# Fitting a minibinder to OppD

An aspartate, charged and exposed at the end of a largely hydrophobic strand, marks this site on OppD, the ATP-binding protein of a bacterial oligopeptide transporter. Nothing here was measured: the structures and outcomes are all computed predictions.

Target sequence: MLTIGEQLCEPPIRHLGATPKAAWHQAIQLLSEVGLARGDSLMTRYPHQLSGGMLQRVMIAMALSCRPKLLIADEPTTALDVTVQAQILRLLRDRARASQMAMMLITHDLGVIAQMAEQVVVMYAGRIVEQGATALVLRHPQHPYTRG

Starting binder, 67 residues: GPPPKIVALLLDELSEKEADEILPKVLKLLRKALGEAEEVEVSAIPYKESPVRQKFIEKIVEEISKN

The two are predicted to dock like this:
């Protein structure tokens, strides 16, 4: 069984050749950026010692640890309060810009889409029923599902 | 290439048949957002309440990582 710190450090050490010191520092930084206070003390805890919401934040930090070129985030903020949601969405958007990371965001929340995405695809009954620039789709919805 | 894009997929429920039907179109959009990248490292943050969605995401990871 691995601690949070060991899990966060393993991917950059294994896949990016990071030193243990650099990986440890990055992991503490990532934990703080996803809204977890006392990241240094969390590094020695095990997953079963964290709430579901804390585990979601750790999962986001782990997903970012190897600097992916594509991040697929399925409902990434559903378990989080609104203040932390805003922090995480801003982090993800800023990371996508700074790292030239593409992102697919799967959500049922139009507010999250409006904040985050340049392009939106509306899916209903297994079909893409509407797609385009987010501002245009949200301002002039054409399909009844998008209007609801 | 063009700058990275954030593409949103607005959906609530997803059946296995629906996932199979939209997969090629979603892959096309993602490849366009990735531009000319080769050997793409992909990470996913799954939503644990939907095995069908998890499988859909795994297929995307597999197809994009092959590129």
């Amino acid at each position: 069984m691995l601690t949070i710190g060991e899990q966060l450090c393993e991917p950059p050490i294994r896949h990016l050749g990071a030193t243990p010191k650099a990986a440890w520092h990055q992991a503490i930084q990532l934990l703080s950026e996803v809204g977890l206070a006392r990241g240094d003390s969390l590094m020695t805890r095990y997953p079963h010692q964290l709430s579901g919401g804390m585990l979601q934040r750790v999962m986001i930090a782990m997903a970012l640890s190897c600097r992916p070129k594509l991040l697929i985030a399925d409902e990434p903020t559903t378990a989080l309060d609104v203040t932390v949601q805003a922090q995480i969405l801003r982090l993800l958007r800023d990371r996508a810009r700074a790292s030239q990371m593409a992102m697919m965001l799967i959500t049922h929340d139009l507010g999250v889409i409006a904040q985050m995405a340049e392009q939106v695809v509306v899916m209903y009954a297994g079909r893409i029923v509407e797609q385009g620039a987010t501002a245009l789709v949200l301002r002039h919805p054409q399909h009844p599902y998008t209007r609801g | 290439g063009p700058p990275p894009k954030i593409v949103a997929l607005l959906l609530d429920e997803l059946s296995e048949k629906e996932a199979d039907e939209i997969l090629p179109k979603v892959l096309k959009l993602l490849r366009k957002a990735l531009g000319e990248a080769e050997e793409v490292e992909v990470s996913a943050i799954p939503y644990k309440e939907s095995p069908v969605r998890q499988k859909f995401i795994e297929k995307i990871v597999e197809e994009i990582s092959k590129n």

The binder's first strand ran between the target strands carrying Leu105 and Val121, hydrogen bonding to both. Its second strand paired with the one ending at that aspartate, target Asp74, and its two helices lay against nearby side chains. Every swap below was made in the binder and compared with the working design, the best up to that point.

## Trial 1

The first-helix swaps p.Leu30Phe + p.Ala33Lys replaced a leucine resting on target Leu70 and Met104 and an alanine grazing Ala102. Predicted affinity was about unchanged, so the starting binder remained the working design. Phe30 kept the leucine's partners, while Lys33 found none. This greasy patch apparently had room for a ring.

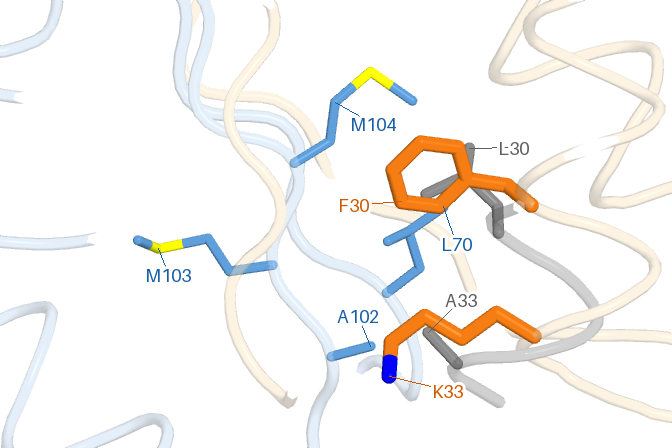
Swaps p.Leu30Phe + p.Ala33Lys near target Leu70, Ala102 and Met104, with old side chains gray, new ones orange and target residues blue. Here and below, any dashes link polar atoms that lie close in one sampled model; the text goes by what most predictions agree on, which may be fewer bonds.

## Trial 2

Before p.Leu11His + p.Ile22Val + p.Leu29Asp, first-strand Leu11 touched target Ile106 and Met123, Ile22 touched Met123 and Gly126, and Leu29 brushed Val121 and Gln131. The variant ranked about level and was set aside. His11 turned to target Thr107, Val22 met Met123 and Ile128, and Asp29 hydrogen bonded to Gln131. The new contacts may have offset the lost ones.

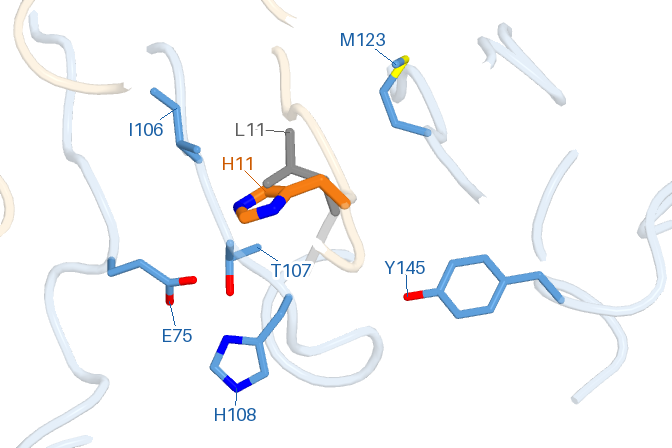
Swap p.Leu11His near target Ile106, Thr107 and Met123.

## Trial 3

With p.Leu34Asp + p.Ile45His, the binder gave up a helix leucine touching target Lys69, Leu70 and Ala102, and a second-strand isoleucine nestled among target Ile60, Ala63, Leu71 and Ala73. It was predicted to bind far worse. Asp34 had no stable partner. His45 moved toward target Glu75 and Thr78, losing the backbone bonds to Ile72 and Asp74. Polar groups probably suited these hydrophobic surfaces poorly, though the blame could not be divided.

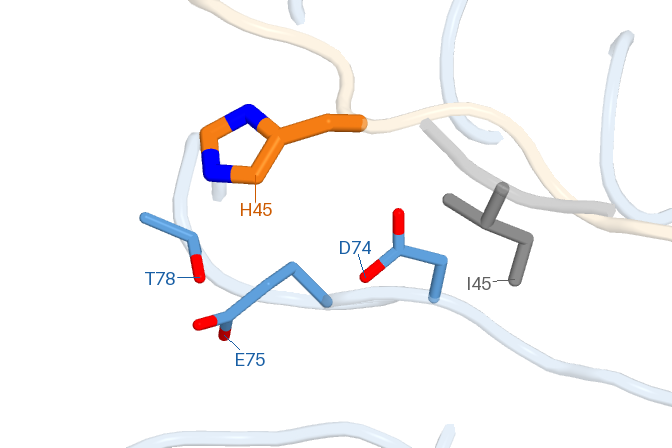
Swap p.Ile45His near target Asp74, Glu75 and Thr78, with the old binder overlaid on the new pose.

## Trial 4

The swaps p.Ala8Ser + p.Leu34Gly + p.Val42Ala altered first-strand Ala8, beside target Ile113 and Val120, along with Leu34 on the Leu70 patch and second-strand Val42 against Leu70 and Ile72. The modelled interaction got weaker. Ser8 hydrogen bonded to the target's Leu105 backbone, but Gly34 lost contact and Ala42 reached only Leu70. Thinner hydrophobic cover was a plausible cause.

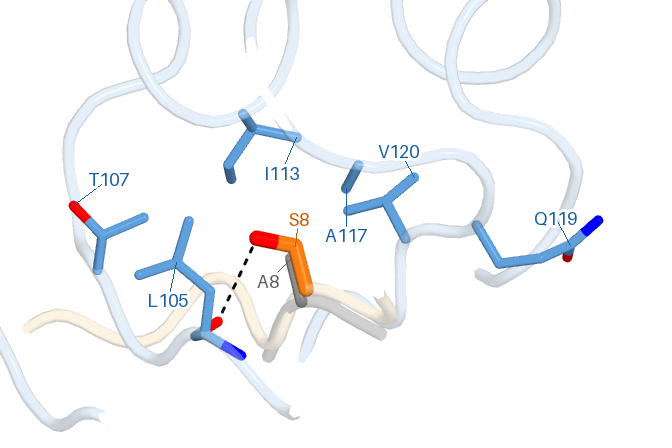
Swap p.Ala8Ser near target Leu105, Ile113 and Val120.

## Trial 5

Both sites of p.Ile6Asp + p.Leu10Pro lay on the first strand. Ile6 had touched target Arg93, Ala96, Met103 and Ala117, while Leu10 sat among His108, Leu110, Ile113, Val122 and Tyr145. The ranking hardly moved, and the working design stayed. Yet the pose shifted: Asp6 only skimmed target Arg127, Pro10 had no lasting contact, and backbone bonds to Met103 and Leu105 vanished. The contacts did not explain the tie.

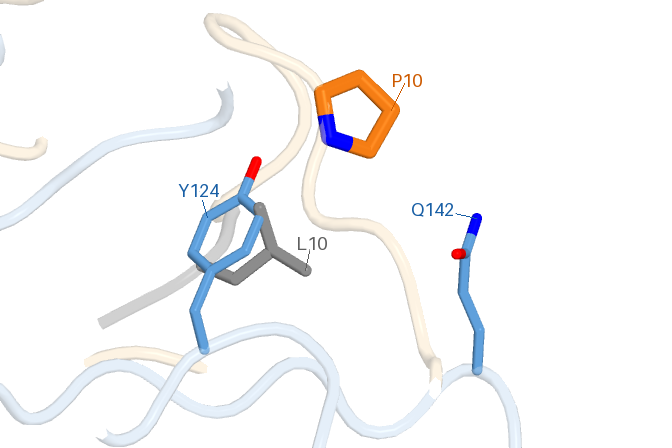
Swap p.Leu10Pro with target Tyr124 and Gln142, the old binder overlaid on the new pose.

## Trial 6

In p.Lys25Ile + p.Ser43Val, the outgoing helix lysine lay against target Ile128, and the second-strand serine touched Ala63 and Pro68, hydrogen bonding to the Ala63 backbone. Predicted affinity rose, and this became the working design. Ile25 kept target Ile128, while Val43 gave up the serine's side-chain bond and added Cys66 and Leu71. Both put nonpolar groups on nonpolar surface, and valine favors strands, but neither was tested alone.

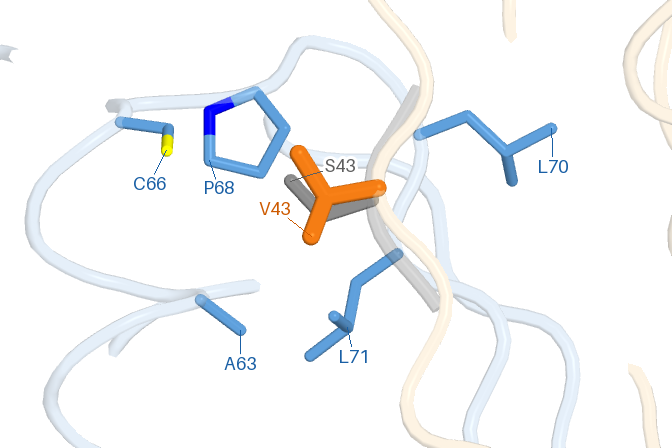
Swap p.Ser43Val among target Ala63, Cys66, Pro68 and Leu71.

## Trial 7

Next, p.Lys5Arg + p.Val43Glu changed that valine and a loop lysine whose backbone bonded to target Met103 and Glu118. The pair was expected neither to help nor to hurt, and was dropped. Arg5 added a hydrogen bond to the target's Gln100 backbone, and Glu43 kept all the valine's partners except Leu71. Position 43 therefore seemed able to tolerate charge, unless the arginine masked a cost.

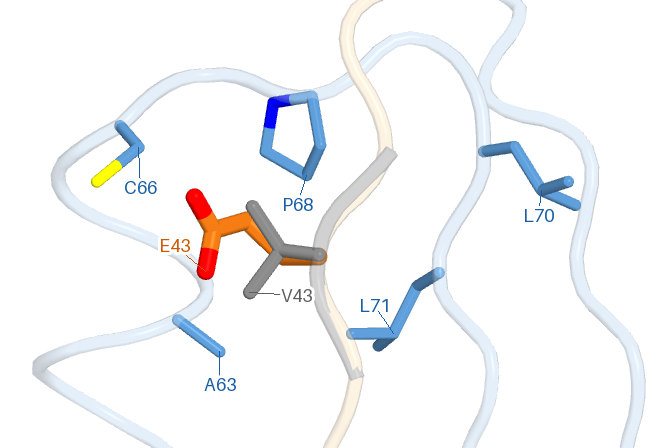
Swap p.Val43Glu near target Ala63, Cys66 and Pro68.

## Trial 8

The pair p.Ala8Leu + p.Glu41Gln replaced the alanine beside target Ile113 and a loop glutamate whose backbone paired with Lys69 and Leu70. The result ranked worse. Leu8 reached target Leu105, Thr107, Val112, Ile113 and Ala117, and Gln41 touched Cys66, with backbone pairing intact. More contact need not mean a better fit, and the leucine may have crowded a tight space.

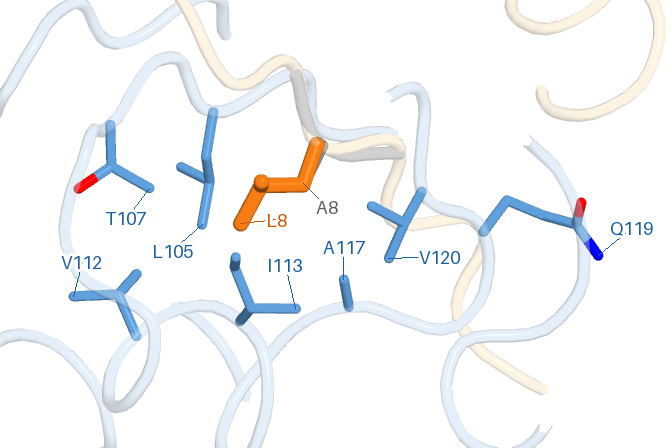
Swap p.Ala8Leu among target Leu105, Thr107, Val112, Ile113 and Ala117.

## Trial 9

At the first strand's end, p.Leu11Met + p.Asp12Glu exchanged the leucine against target Ile106 and Met123 and a loop aspartate just reaching His108. Predicted binding held steady, and neither swap was kept. Met11 preserved the leucine's contacts, and Glu12 only brushed target His108 and Tyr145, as suited such conservative changes.

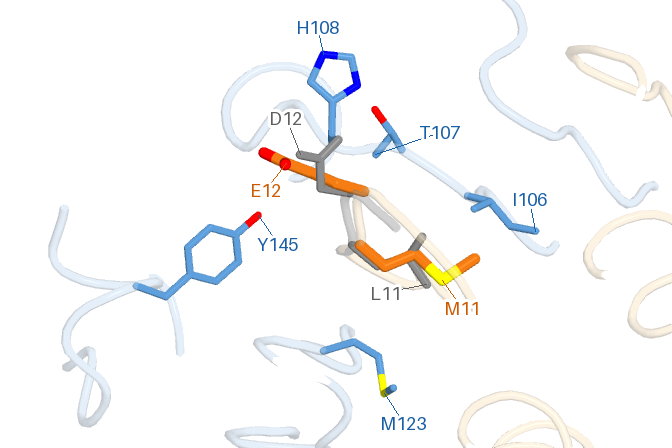
Swaps p.Leu11Met + p.Asp12Glu near target Ile106, His108, Met123 and Tyr145.

## Trial 10

Three side chains shrank in p.Ala8Gly + p.Leu11Val + p.Val61Ala. Ala8 had touched target Ile113, Leu11 had touched Ile106 and Met123, and second-helix Val61 had grazed Ile72. This variant was predicted to bind better and became the working design. Gly8 kept only its backbone bonds to target Gln119 and Val121, Val11 retained Met123 and its Thr107 backbone bond, and Ala61 stayed marginal. Less bulk may have let the strand settle more comfortably, though no swap could be credited individually.

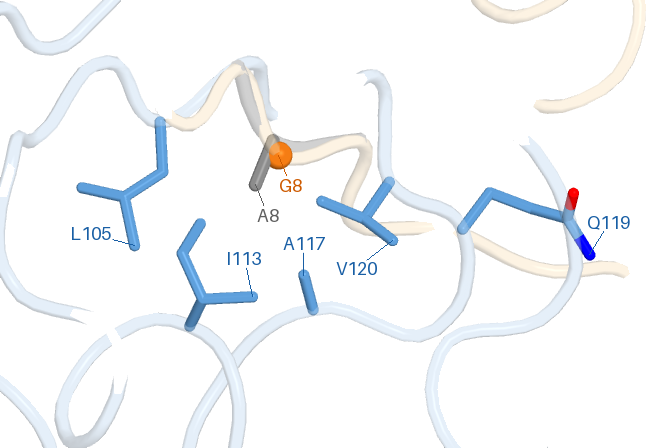
Swap p.Ala8Gly near target Ile113, Gln119 and Val120.

## Trial 11

The set p.Leu10Met + p.Glu18Thr + p.Leu30Asp involved Leu10 in the target's Leu110 pocket, first-helix Glu18 touching Met123 and bonding to the Gly126 backbone, and Leu30 on Leu70 and Met104. Predicted affinity fell. Met10's packing dwindled to target Leu110 and Tyr145, Thr18 lost the hydrogen bond, and Asp30 left its patch. Since phenylalanine had been tolerated at position 30, charge there was a reasonable suspect among several.

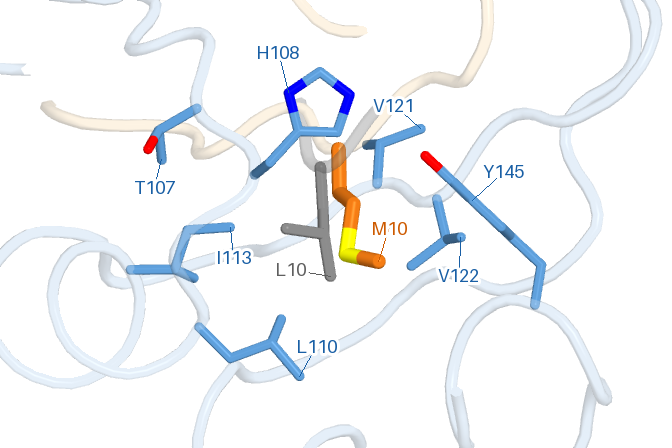
Swap p.Leu10Met near target His108, Leu110, Ile113 and Tyr145.

## Trial 12

The swaps p.Leu10Val + p.Asp12Glu revisited the pocket leucine and the aspartate at the fringe of target His108. The modelled interaction was much as before, so the working design stood. Val10 lost target Asp109 and Tyr145 but held His108, Leu110, Ile113 and Val122, while Glu12 remained peripheral. Partly filling this pocket appeared sufficient.

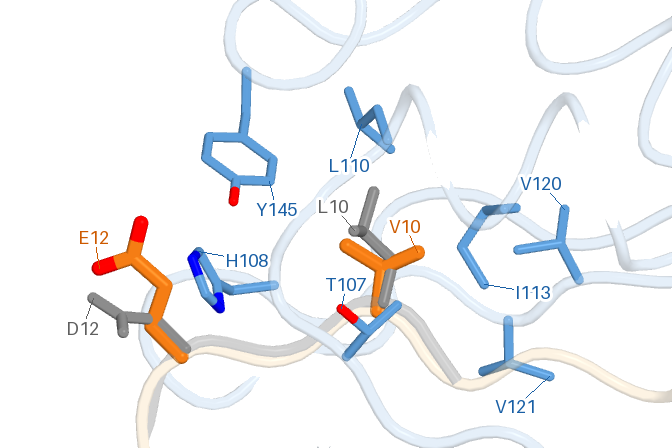
Swaps p.Leu10Val + p.Asp12Glu near target His108, Leu110, Ile113 and Tyr145.

## Trial 13

In p.Gly8Asn + p.Leu10Phe + p.Arg53Tyr, Gly8 had offered only backbone bonds, Leu10 had occupied its pocket, and second-helix Arg53 had formed a salt bridge with target Asp74. Together the swaps were expected to hurt. Asn8 hydrogen bonded to the target's Ala117 and Gln119 backbones, Phe10 kept the leucine's partners, and Tyr53 met Ile106 as binder Lys48 took over the salt bridge. Crowding along the strand or losing the arginine could have been responsible.

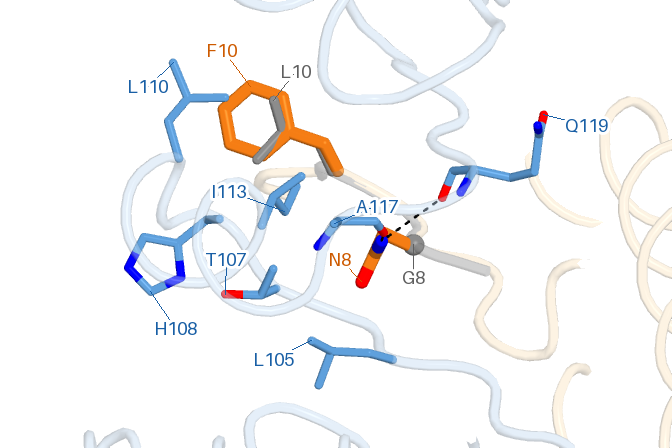
Swaps p.Gly8Asn + p.Leu10Phe near target Leu110, Ile113, Ala117 and Gln119.

## Trial 14

The pair p.Glu41Gln + p.Ile60Val changed the backbone-paired glutamate and a second-helix isoleucine against target Ile72 and Met104. It ranked alongside the working design without displacing it. Both new residues kept their predecessors' contacts. Gln41's apparent harmlessness pointed toward Leu8 as the problem in trial 8.

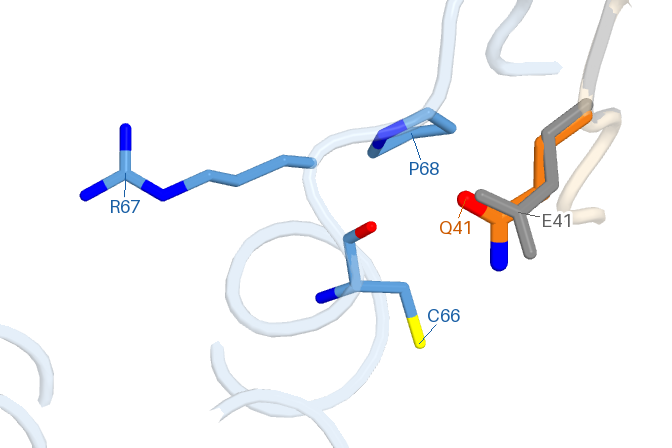
Swap p.Glu41Gln near target Cys66, Arg67 and Pro68.

## Trial 15

With p.Leu10Val + p.Val26Met + p.Glu41Gln, the pocket leucine and the backbone-paired glutamate changed alongside first-helix Val26, which touched target Met104. No clear change in affinity was predicted, and nothing was adopted. Val10 and Gln41 behaved as in trials 12 and 14. Met26 extended to target Val121, seemingly finding spare room but little advantage.

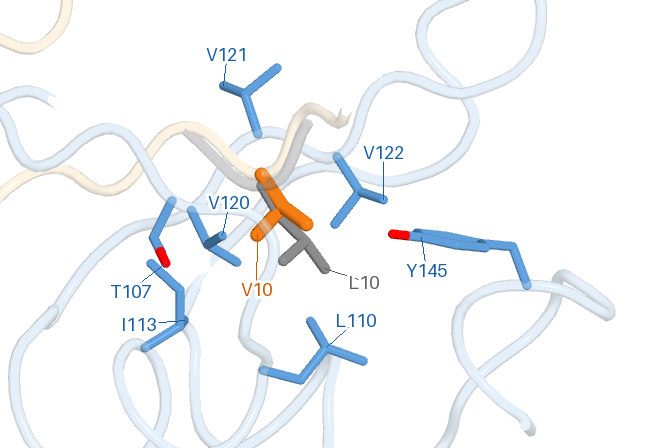
Swap p.Leu10Val near target Leu110, Ile113 and Val122.

## Trial 16

The combination p.Leu10Val + p.Glu41Gln + p.Ile60Val acted on residues facing the target's Leu110 pocket, Lys69 and Leu70 backbone, and Ile72 and Met104, respectively. It tied with the working design, which was retained. The new residues repeated their contacts from trials 12 and 14, suggesting that these mild changes were also tolerated together.

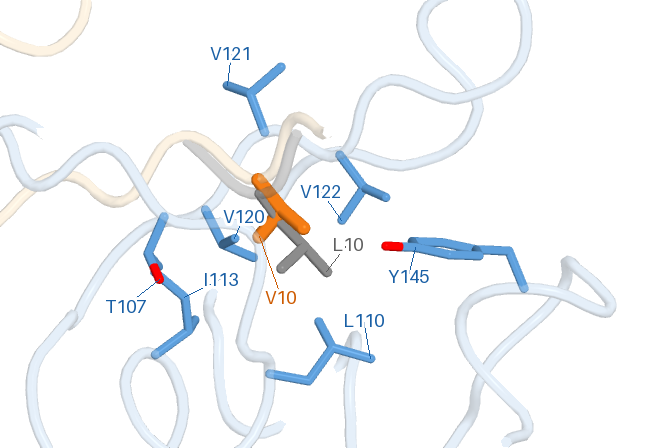
Swap p.Leu10Val near target Leu110, Val122 and Tyr145.

## Trial 17

Before p.Leu9Trp + p.Pro46Asp + p.Ile60Trp, first-strand Leu9 lay against target Met104, Ile106 and Val121, loop Pro46 against Met59, and binder Ile60 against Ile72 and Met104. The modelled interaction got much weaker. Trp9 spread to target Met123 and Ile128, Trp60 lost Ile72, and Asp46 left Met59 to hover near Asp74. Two large rings beside Met104 may have overfilled the interface, and the neighboring acids may have repelled each other.

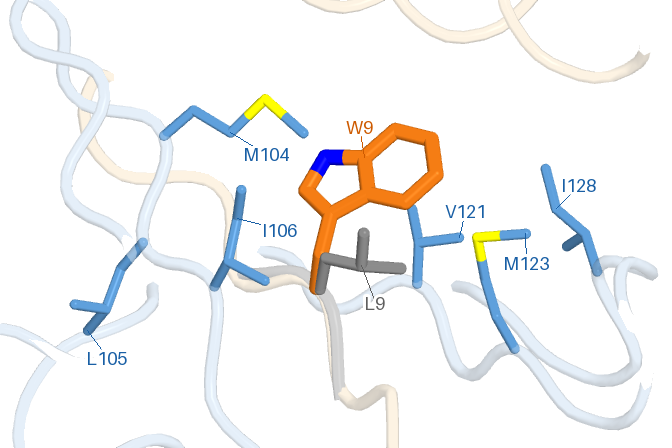
Swap p.Leu9Trp among target Met104, Ile106, Val121, Met123 and Ile128.

## Trial 18

The swaps p.Leu10His + p.Asp12Lys + p.Val26Met replaced the pocket leucine, the aspartate near target His108 and the valine on Met104. Predicted affinity stayed about level, leaving the working design in place. His10 lost target Asp109, Ile113 and Tyr145 but hydrogen bonded to the His108 backbone, perhaps in compensation. Lys12 remained peripheral despite its reversed charge, and Met26 again reached target Val121.

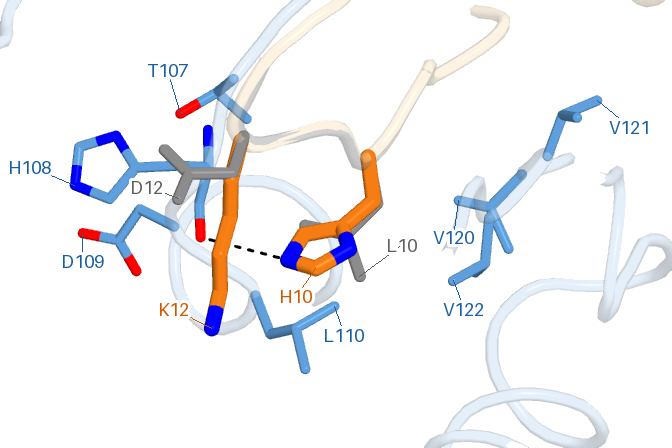
Swaps p.Leu10His + p.Asp12Lys near target His108, Asp109, Leu110 and Val122.

## The resulting design

The best design came from trial 10 and carried p.Ala8Gly + p.Leu11Val + p.Lys25Ile + p.Ser43Val + p.Val61Ala. It ranked better than the start, with a confidently predicted interface.

Final binder sequence: GPPPKIVGLLVDELSEKEADEILPIVLKLLRKALGEAEEVEVVAIPYKESPVRQKFIEKIAEEISKN

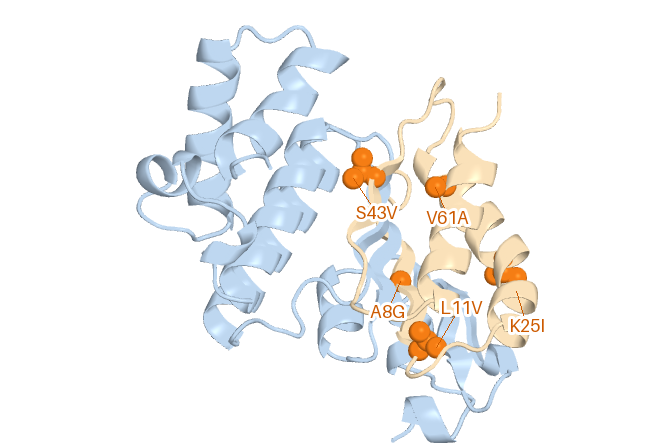
The final complex, with the target pale blue, the binder pale orange and side chains that differ from the start as orange spheres.

## What this target wants

The predictions favor a binder that extends the target's sheet, pairing backbones through binder positions 5 to 11 and 41 to 45. Because swaps came in groups, the side-chain preferences are inferences.

On the first strand, they favor glycine at 8, where serine, leucine and asparagine all appeared in poorer variants, and moderate hydrophobic residues at 9 and 11. Position 10 accepted leucine, valine or histidine in the target's Leu110 pocket. Elsewhere, they favor nonpolar binder residues at 25 against target Ile128, at 30, 34 and 42 over Leu70 and its neighbors, and at 43 and 45 beside Ala63. Binder Arg53 is worth retaining opposite target Asp74, while positions 12 and 41 seem forgiving.

The predictions argue against acids at binder positions 30, 34 and 46, histidine at 45, stripping side chains from 34 and 42, and paired tryptophans at 9 and 60. They favor covering the hydrophobic surface without crowding the paired strands.